The target is a TonB C-terminal domain-containing protein from Sphaerotilaceae.

Target sequence: MIPPAPVPAPAPLLGVNGLPLPKTPRTAAELRQQAAERMVAANPTHSYMGKPQDILLAIPVLEVELHADGSIKRINVLRRPGQAPETLQIAIEALHRAAPFGDVSHLPTPWTFIETFLFNDDRKFKPRTLDGG

Starting nanobody, numbered sequentially along the chain: EVQLVESGGGLVQAGGSLRLSCAASGSISSLDLVGWYRQAPGKQRVVVASIFGEDLPSYSNSVKGRFTISRDNAKNTVYLQMNSLKPEDTAVYYCWLEDPRGREYWGQGTQVTVSS

Predicted structure:
């Protein structure tokens, strides 16, 4: 008698972007951290996790307003890149690919986070939140 | 409109130190990119160091480990501490600011001369 194959663990629920559904952040800091992690995970061809290059190509800064369920309500441009204007669009598209960012209904309003995008010459970003310094 | 005025340049022997200052006429925002460029005679103006906010400095390879950029937003001033100076550091040094809309502002420059 052949022993039965082990039963695989249930697959995690995935969102439309192929990522696991976001966890509910308990604090604004957890929201920022999860959002940054999701931006890298959702954008493997336009992001990096190594040490930023010494002279960055561009440093756009975006503020993201959220609906209570963590979906994007609005993206505000706090800083435009001084060169390589396409990096702004790359950052905006990266946010959309990474959404939603988790249920924020229990956090104080307004439901927002700010991210600084550290672009290298290859037009790949690292979120400042994930750069340990 | 922002006006930038550099000071602290001069003549120094190789191995010596100088501190450049750049005073801005208005408030420097945490969203501004500020820094220093230099231009040696007959050469292009090139980046030396920049700082985004107060805690994200960057340096060209030629000055890394010898120069330190900092800013004091309360004084609207950017500093460049230049140590272990070499004759190849001889140039006009320009303060530079890029605001969040991509507008660039330049100082008139300060001469640094490093003798051997």
């Amino acid at each position: 008698m052949i022993p039965p194959a082990p039963v695989p663990a249930p697959a995690p629920l995935l969102g439309v972007n192929g990522l696991p559904l976001p966890k509910t952040p308990r604090t604004a800091a957890e929201l920022r951290q999860q959002a940054a992690e999701r931006m890298v995970a959702a954008n493997p061809t336009h992001s990096y996790m190594g040490k930023p290059q010494d002279i960055l190509l561009a440093i756009p800064v975006l503020e993201v307003e959220l609906h209570a369920d963590g979906s994007i309500k609005r993206i505000n441009v706090l800083r435009r890149p001084g060169q390589a204007p396409e990096t702004l669009q790359i950052a905006i598209e990266a946010l959309h690919r990474a959404a939603p960012f988790g249920d924020v209904s229990h956090l104080p309003t307004p439901w927002t986070f700010i991210e600084t995008f550290l672009f290298n010459d290859d037009r790949k970003f690292k979120p400042r939140t994930l750069d340990g310094g | 409109e922002v006006q930038l005025v550099e000071s602290g340049g001069g003549l120094v022997q190789a191995g010596g130190s100088l501190r450049l200052s750049c005073a801005a006429s208005g408030s420097i925002s945490s969203l501004d990119l500020v820094g220093w460029y230099r231009q040696a005679p007959g050469k292009q103006r090139v980046v030396v160091a920049s700082i985004f906010g107060e805690d994200l400095p960057s340096y060209s390879n030629s000055v890394k480990g010898r120069f330190t950029i900092s800013r004091d937003n309360a004084k609207n001033t950017v500093y460049l501490q230049m140590n272990s100076l070499k004759p190849e550091d001889t140039a006009v040094y320009y303060c530079w600011l890029e605001d969040p809309r991509g507008r660039e502002y330049w100082g008139q420059g300060t001469q640094v001369t490093v003798s051997s």

All structures and binding effects described here are computed predictions, not measurements.

The first mutant carries Glu98Asn in the binder's CDR3, where the glutamate forms a salt bridge and a backbone hydrogen bond with target Arg79. It is predicted to weaken binding greatly. No reliable complex emerges, plausibly because the shorter, neutral asparagine cannot pair with the arginine's charge.

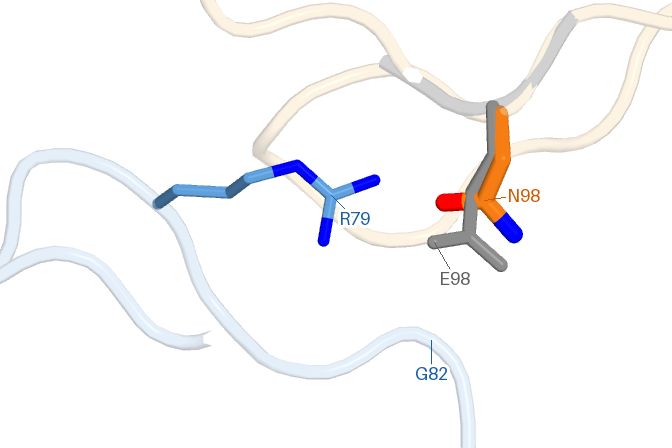
Glu98Asn is overlaid on the earlier pose, with the old side chain gray, the new one orange, and target Arg79 and Gly82 blue. In every panel, a dashed line is a polar contact in that particular model; only those that persist from model to model count as bonds in the text.

Leu31Ile and Phe52Ala are tested together. Leu31 in CDR1 rests against target Val61 and Leu78 and has a backbone hydrogen bond to Arg79, while Phe52 in CDR2 covers target Ile59, Val61, Arg79 and Thr116. Predicted binding weakens sharply, and the binder's placement is uncertain. Lost hydrophobic packing may be responsible, but neither substitution is isolated.

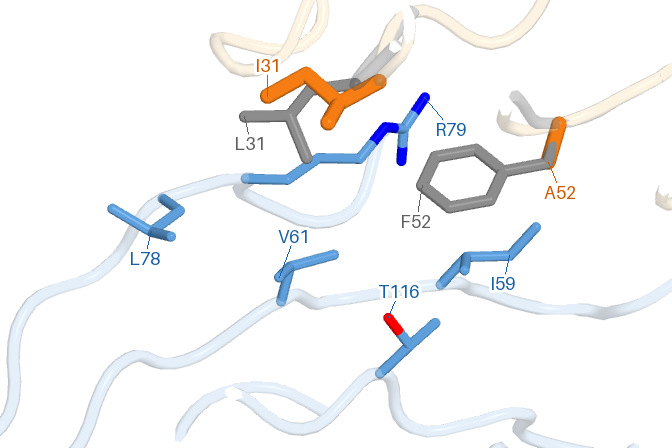
Leu31Ile and Phe52Ala are overlaid on the earlier pose with target Ile59, Val61, Leu78, Arg79 and Thr116.

Phe52Ile alone replaces the ring on that same patch. This is predicted to weaken binding severely, leaving no dependable pose. Hydrophobicity alone seems insufficient, and isoleucine's branch next to the backbone may fit poorly.

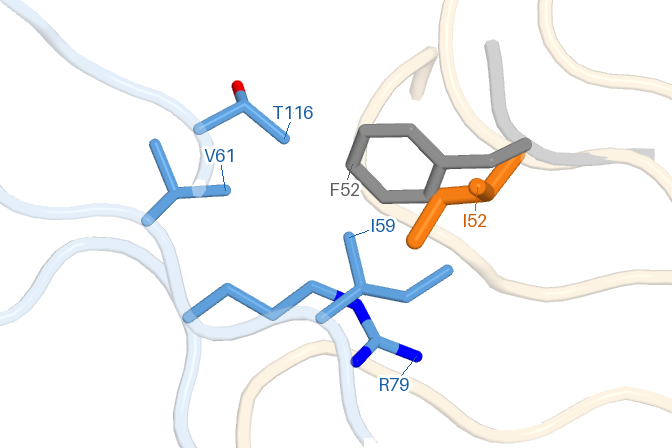
Phe52Ile is overlaid on the earlier pose with target Ile59, Val61, Arg79 and Thr116.

Leu56Val shortens a binder CDR2 side chain that lies against target Arg128. Modelled binding is much weaker. The complex is unresolved, perhaps because valine cannot reach the arginine's aliphatic stem.

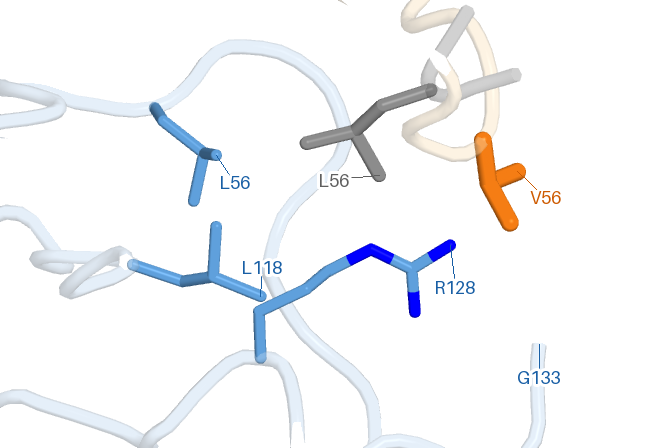
Binder Leu56Val is overlaid on the earlier pose with target Leu56, Leu118 and Arg128.

Pro100Phe alters a CDR3 residue that contacts target Arg79 and shares a backbone-to-backbone hydrogen bond with Arg80. Predicted binding is essentially unchanged, so the starting design remains the running best. Phenylalanine keeps both interactions, suggesting that neither requires proline. Elsewhere, binder Glu98 gains a hydrogen bond to the target Gly82 backbone, and binder Phe52 loses contact with target Val61.

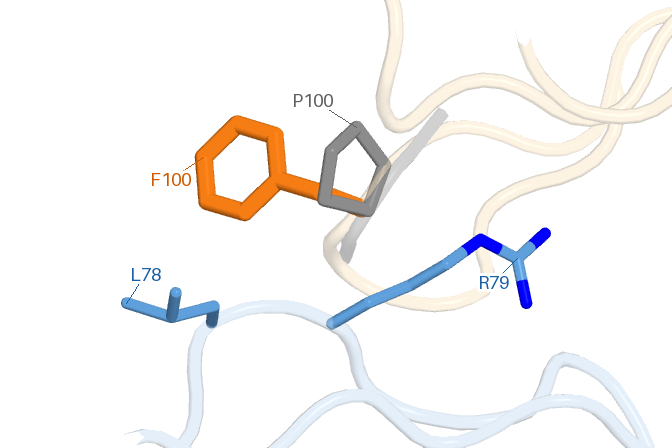
Pro100Phe is shown with target Leu78 and Arg79.

Arg101Leu replaces a CDR3 residue with no persistent target contact. It is predicted to strengthen binding, and this mutant becomes the running best. Leucine makes no lasting contact either, so the contacts do not explain the gain. Removing a positive charge near target Arg79 and Arg80 might help.

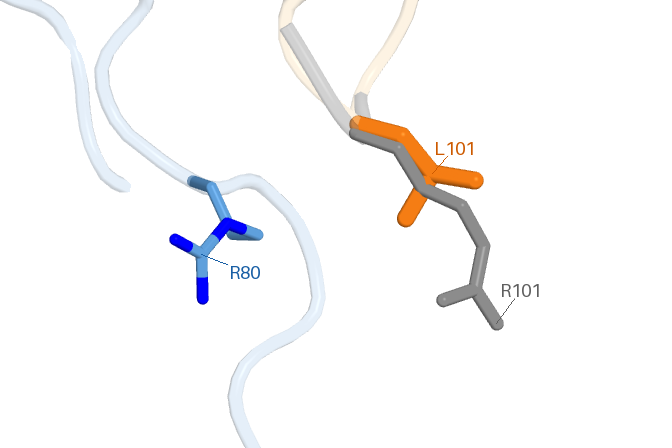
Arg101Leu is shown with target Arg80.

The next mutant combines Leu33Ala and Leu56Arg. Binder Leu33, in CDR1, grazes target Ile59 and Arg79, while binder Leu56 now only brushes target Leu118 and Arg128. The pair is predicted to weaken binding greatly, and no credible pose results. Repulsion from target Arg128 or a cavity left by alanine could contribute.

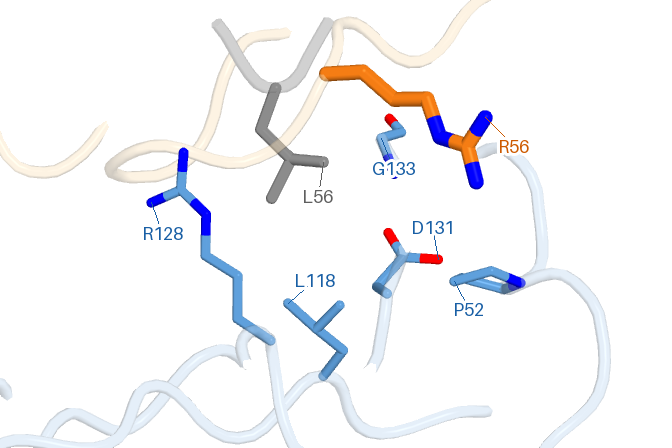
Leu56Arg is overlaid on the earlier pose with target Leu118, Arg128 and Asp131.

Glu98Asn is retested on the design carrying Leu101, where the glutamate retains both bonds to target Arg79. Predicted binding again weakens sharply. The binder cannot be placed reliably, consistent with a need for the salt bridge.

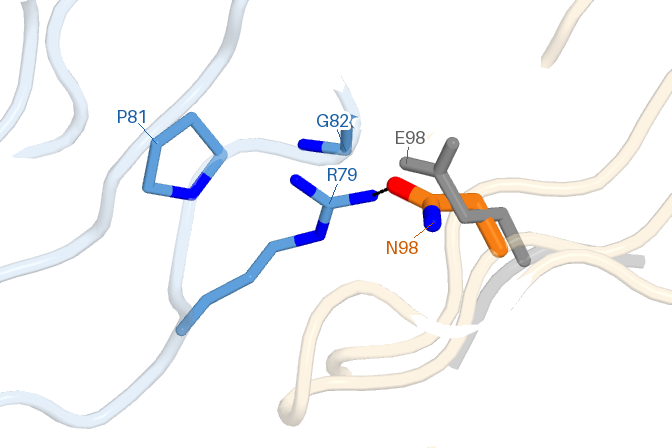
Glu98Asn is shown with target Arg79, Pro81 and Gly82.

Asp55Ser replaces the CDR2 aspartate that forms a salt bridge with target Arg128. Binding is predicted to be far weaker, without a well-defined complex. Serine is uncharged, so this second charge pair probably also anchors the binder.

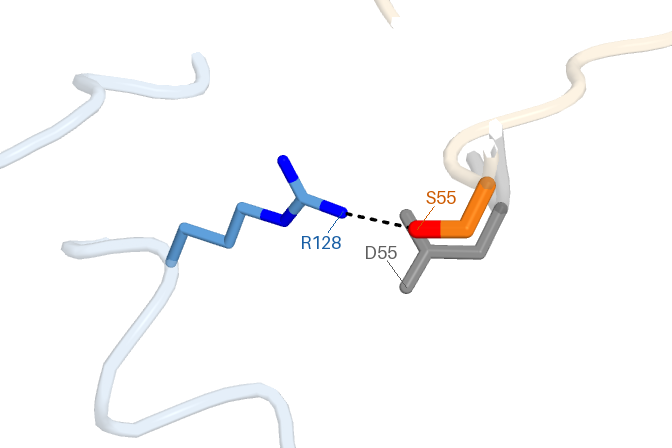
Asp55Ser is shown with target Arg128.

Ser58Gln lengthens a CDR2 side chain that hydrogen-bonds to the backbone of target Asp54. The substitution is predicted to strengthen binding greatly and joins Leu101 in the running best. Glutamine packs against target Ile55 and Leu56 and bonds to the latter's backbone instead. Its extra reach likely lets it combine packing and hydrogen bonding along this loop. Binder Glu98 also gains packing against target Gly82 and a hydrogen bond to its backbone.

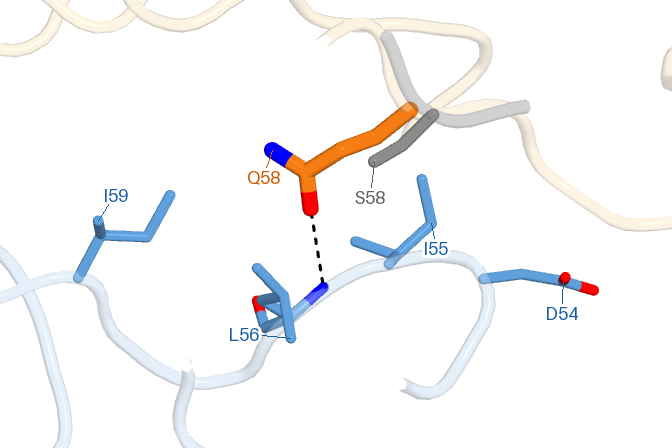
Ser58Gln is shown with target Asp54, Ile55, Leu56 and Ile59.

Glu98Asn is then applied to this design, in which the glutamate engages both target Arg79 and Gly82. It is predicted to weaken binding severely. The pose shifts, Asn98 only skims target Thr116, and binder Leu31 loses its hold on target Val61, Leu78 and Arg79. The glutamate therefore appears to help position the binder as a whole.

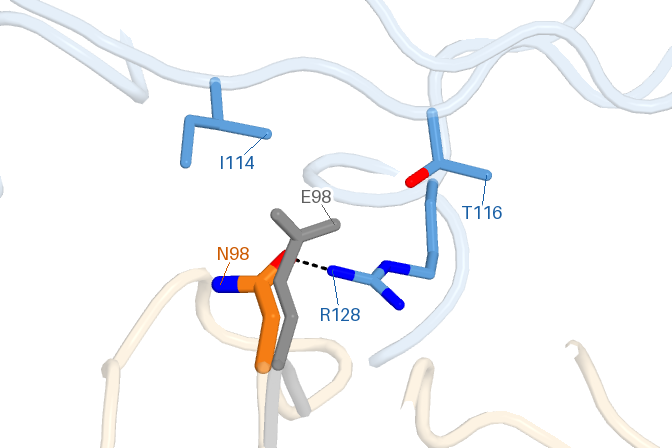
Glu98Asn is shown with target Ile114, Thr116 and Arg128, with the old binder overlaid on the new pose.

Tyr59Phe removes the hydroxyl from a CDR2 residue in light contact with target Asp54 and Ile55. Predicted binding stays about level, and tyrosine is retained. Phenylalanine makes the same marginal contacts, so the hydroxyl probably adds little.

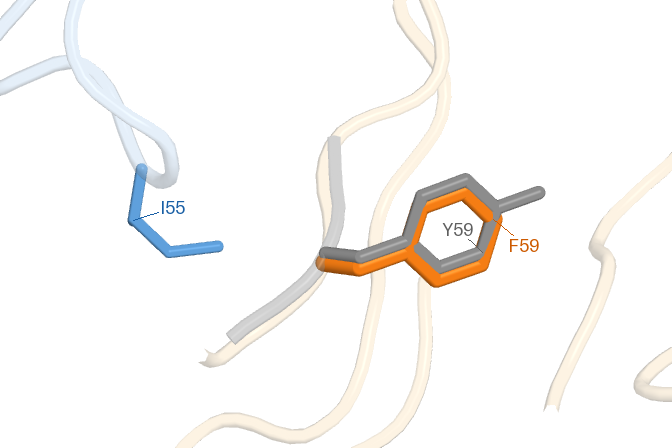
Tyr59Phe is shown with target Ile55.

Leu56Gln and Pro100Gln together alter the binder leucine beside target Arg128 and the proline that meets target Arg79 and Arg80. The pair is predicted to weaken binding greatly. No trustworthy pose is found; polar amides may suit these packing sites poorly, although their separate effects are unknown.

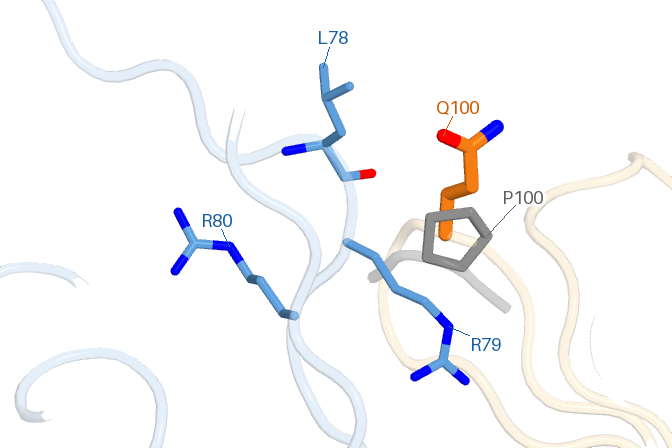
Pro100Gln is overlaid on the earlier pose with target Leu78, Arg79 and Arg80.

Leu33Asn and Pro100Ile change the leucine bordering target Ile59 and Arg79 and, again, the proline at target Arg79 and Arg80. Modelled binding is much weaker, with the placement uncertain. Asparagine may disturb nonpolar packing, or isoleucine may distort the CDR3 backbone, but the mutant cannot distinguish these explanations.

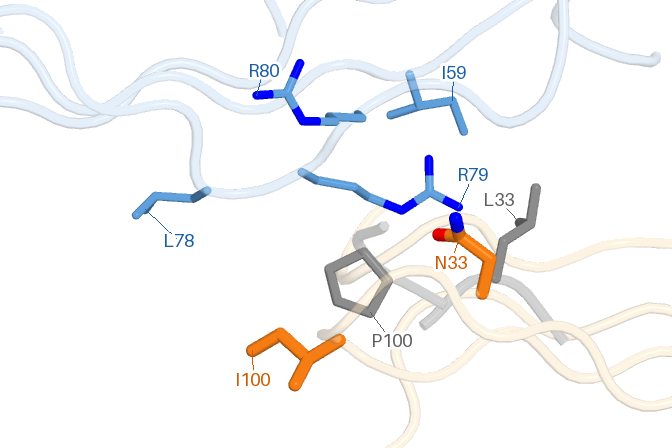
Leu33Asn and Pro100Ile are overlaid on the earlier pose with target Ile59, Leu78, Arg79 and Arg80.

Gln58Tyr replaces the glutamine that lies along target Ile55 and Leu56 and bonds to the latter's backbone. It is predicted to weaken binding sharply and yields no reliable complex. The rigid ring is probably too bulky for a site that accepts serine and favors glutamine.

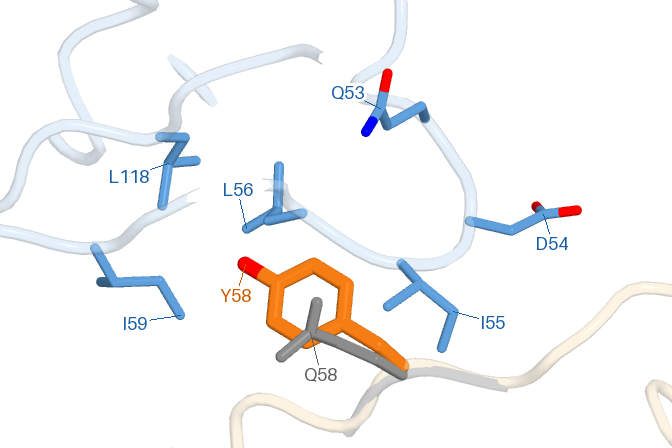
Gln58Tyr is overlaid on the earlier pose with target Asp54, Ile55, Leu56 and Ile59.

Asp32Ser is combined with Phe52Leu. Asp32 in CDR1 has no stable target contact, while Phe52 contacts target Ile59, Val61 and Arg79. The pair is predicted to strengthen binding, and both substitutions enter the running best. Ser32 likewise lacks a stable contact, and Leu52 keeps only the one with Arg79. Binder Asp55 gains a backbone hydrogen bond to target Arg128, whereas target Arg79 loses its backbone hydrogen bond with binder Glu98 and its packing with binder Pro100. These mixed changes do not clearly explain the gain, and neither substitution can be credited alone.

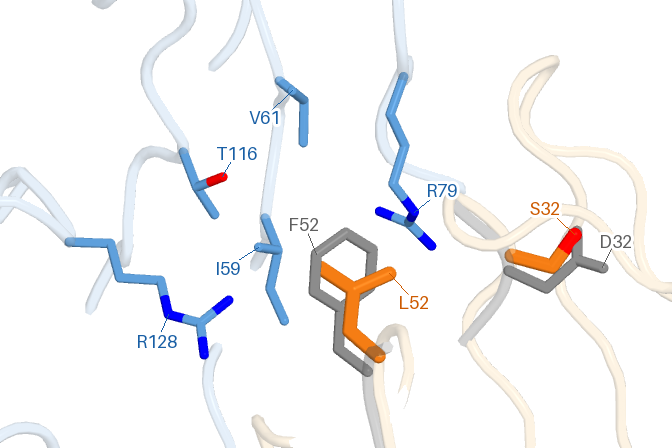
Asp32Ser and Phe52Leu are shown with target Ile59, Val61, Arg79, Thr116 and Arg128.

Leu52Ile and Tyr59Ser alter the leucine against target Arg79 and the tyrosine that grazes target Asp54 and Ile55. Predicted binding weakens greatly, and the pose is unresolved. Together with Phe52Ile, this suggests that position 52 tolerates branching next to the backbone poorly, though losing the ring at 59 may also matter.

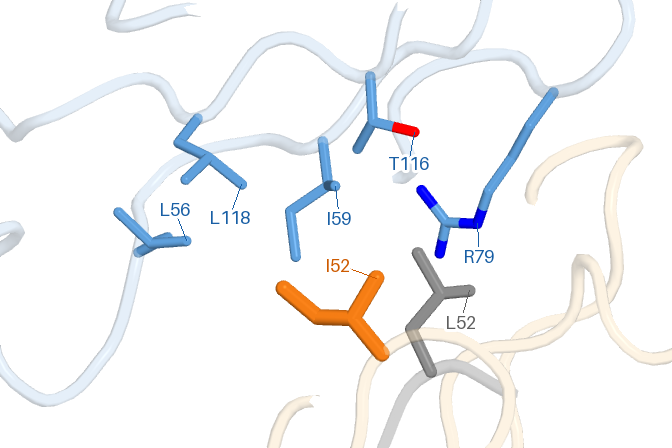
Leu52Ile is shown with target Leu56, Ile59, Arg79, Thr116 and Leu118.

The best design overall carries Asp32Ser, Phe52Leu, Ser58Gln and Arg101Leu. It is predicted to bind much more strongly than the starting nanobody, with a confidently modelled interface.

Final sequence: EVQLVESGGGLVQAGGSLRLSCAASGSISSLSLVGWYRQAPGKQRVVVASILGEDLPQYSNSVKGRFTISRDNAKNTVYLQMNSLKPEDTAVYYCWLEDPLGREYWGQGTQVTVSS

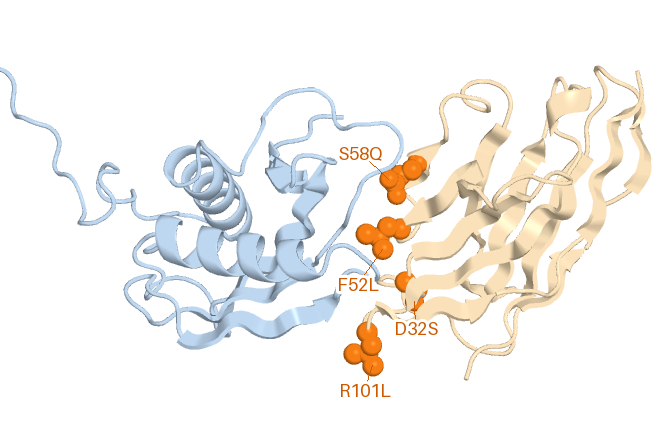
The final complex shows the target in pale blue, the binder in pale orange, and the substituted side chains as orange spheres.

The predictions favor a binder with acidic side chains facing two target arginines: Glu98 opposite Arg79 and Asp55 opposite Arg128. They also favor glutamine at 58, which both packs against and hydrogen-bonds to the target loop at Ile55 and Leu56. Nonpolar packing supports these anchors, with binder Leu56 against target Arg128 and leucine or phenylalanine at 52 against target Arg79. Binder Leu31 covers target Val61 and Leu78, framework Val47 meets target Ile55, and framework Lys64 pairs with target Asp54, although none of these three is tested alone.

Leucine is preferred to arginine at binder position 101, and phenylalanine is tolerated at 59 and 100. The predictions argue against neutralizing either acidic anchor, placing the beta-branched isoleucine at 52 or valine at 56, and introducing a bulky ring at 58.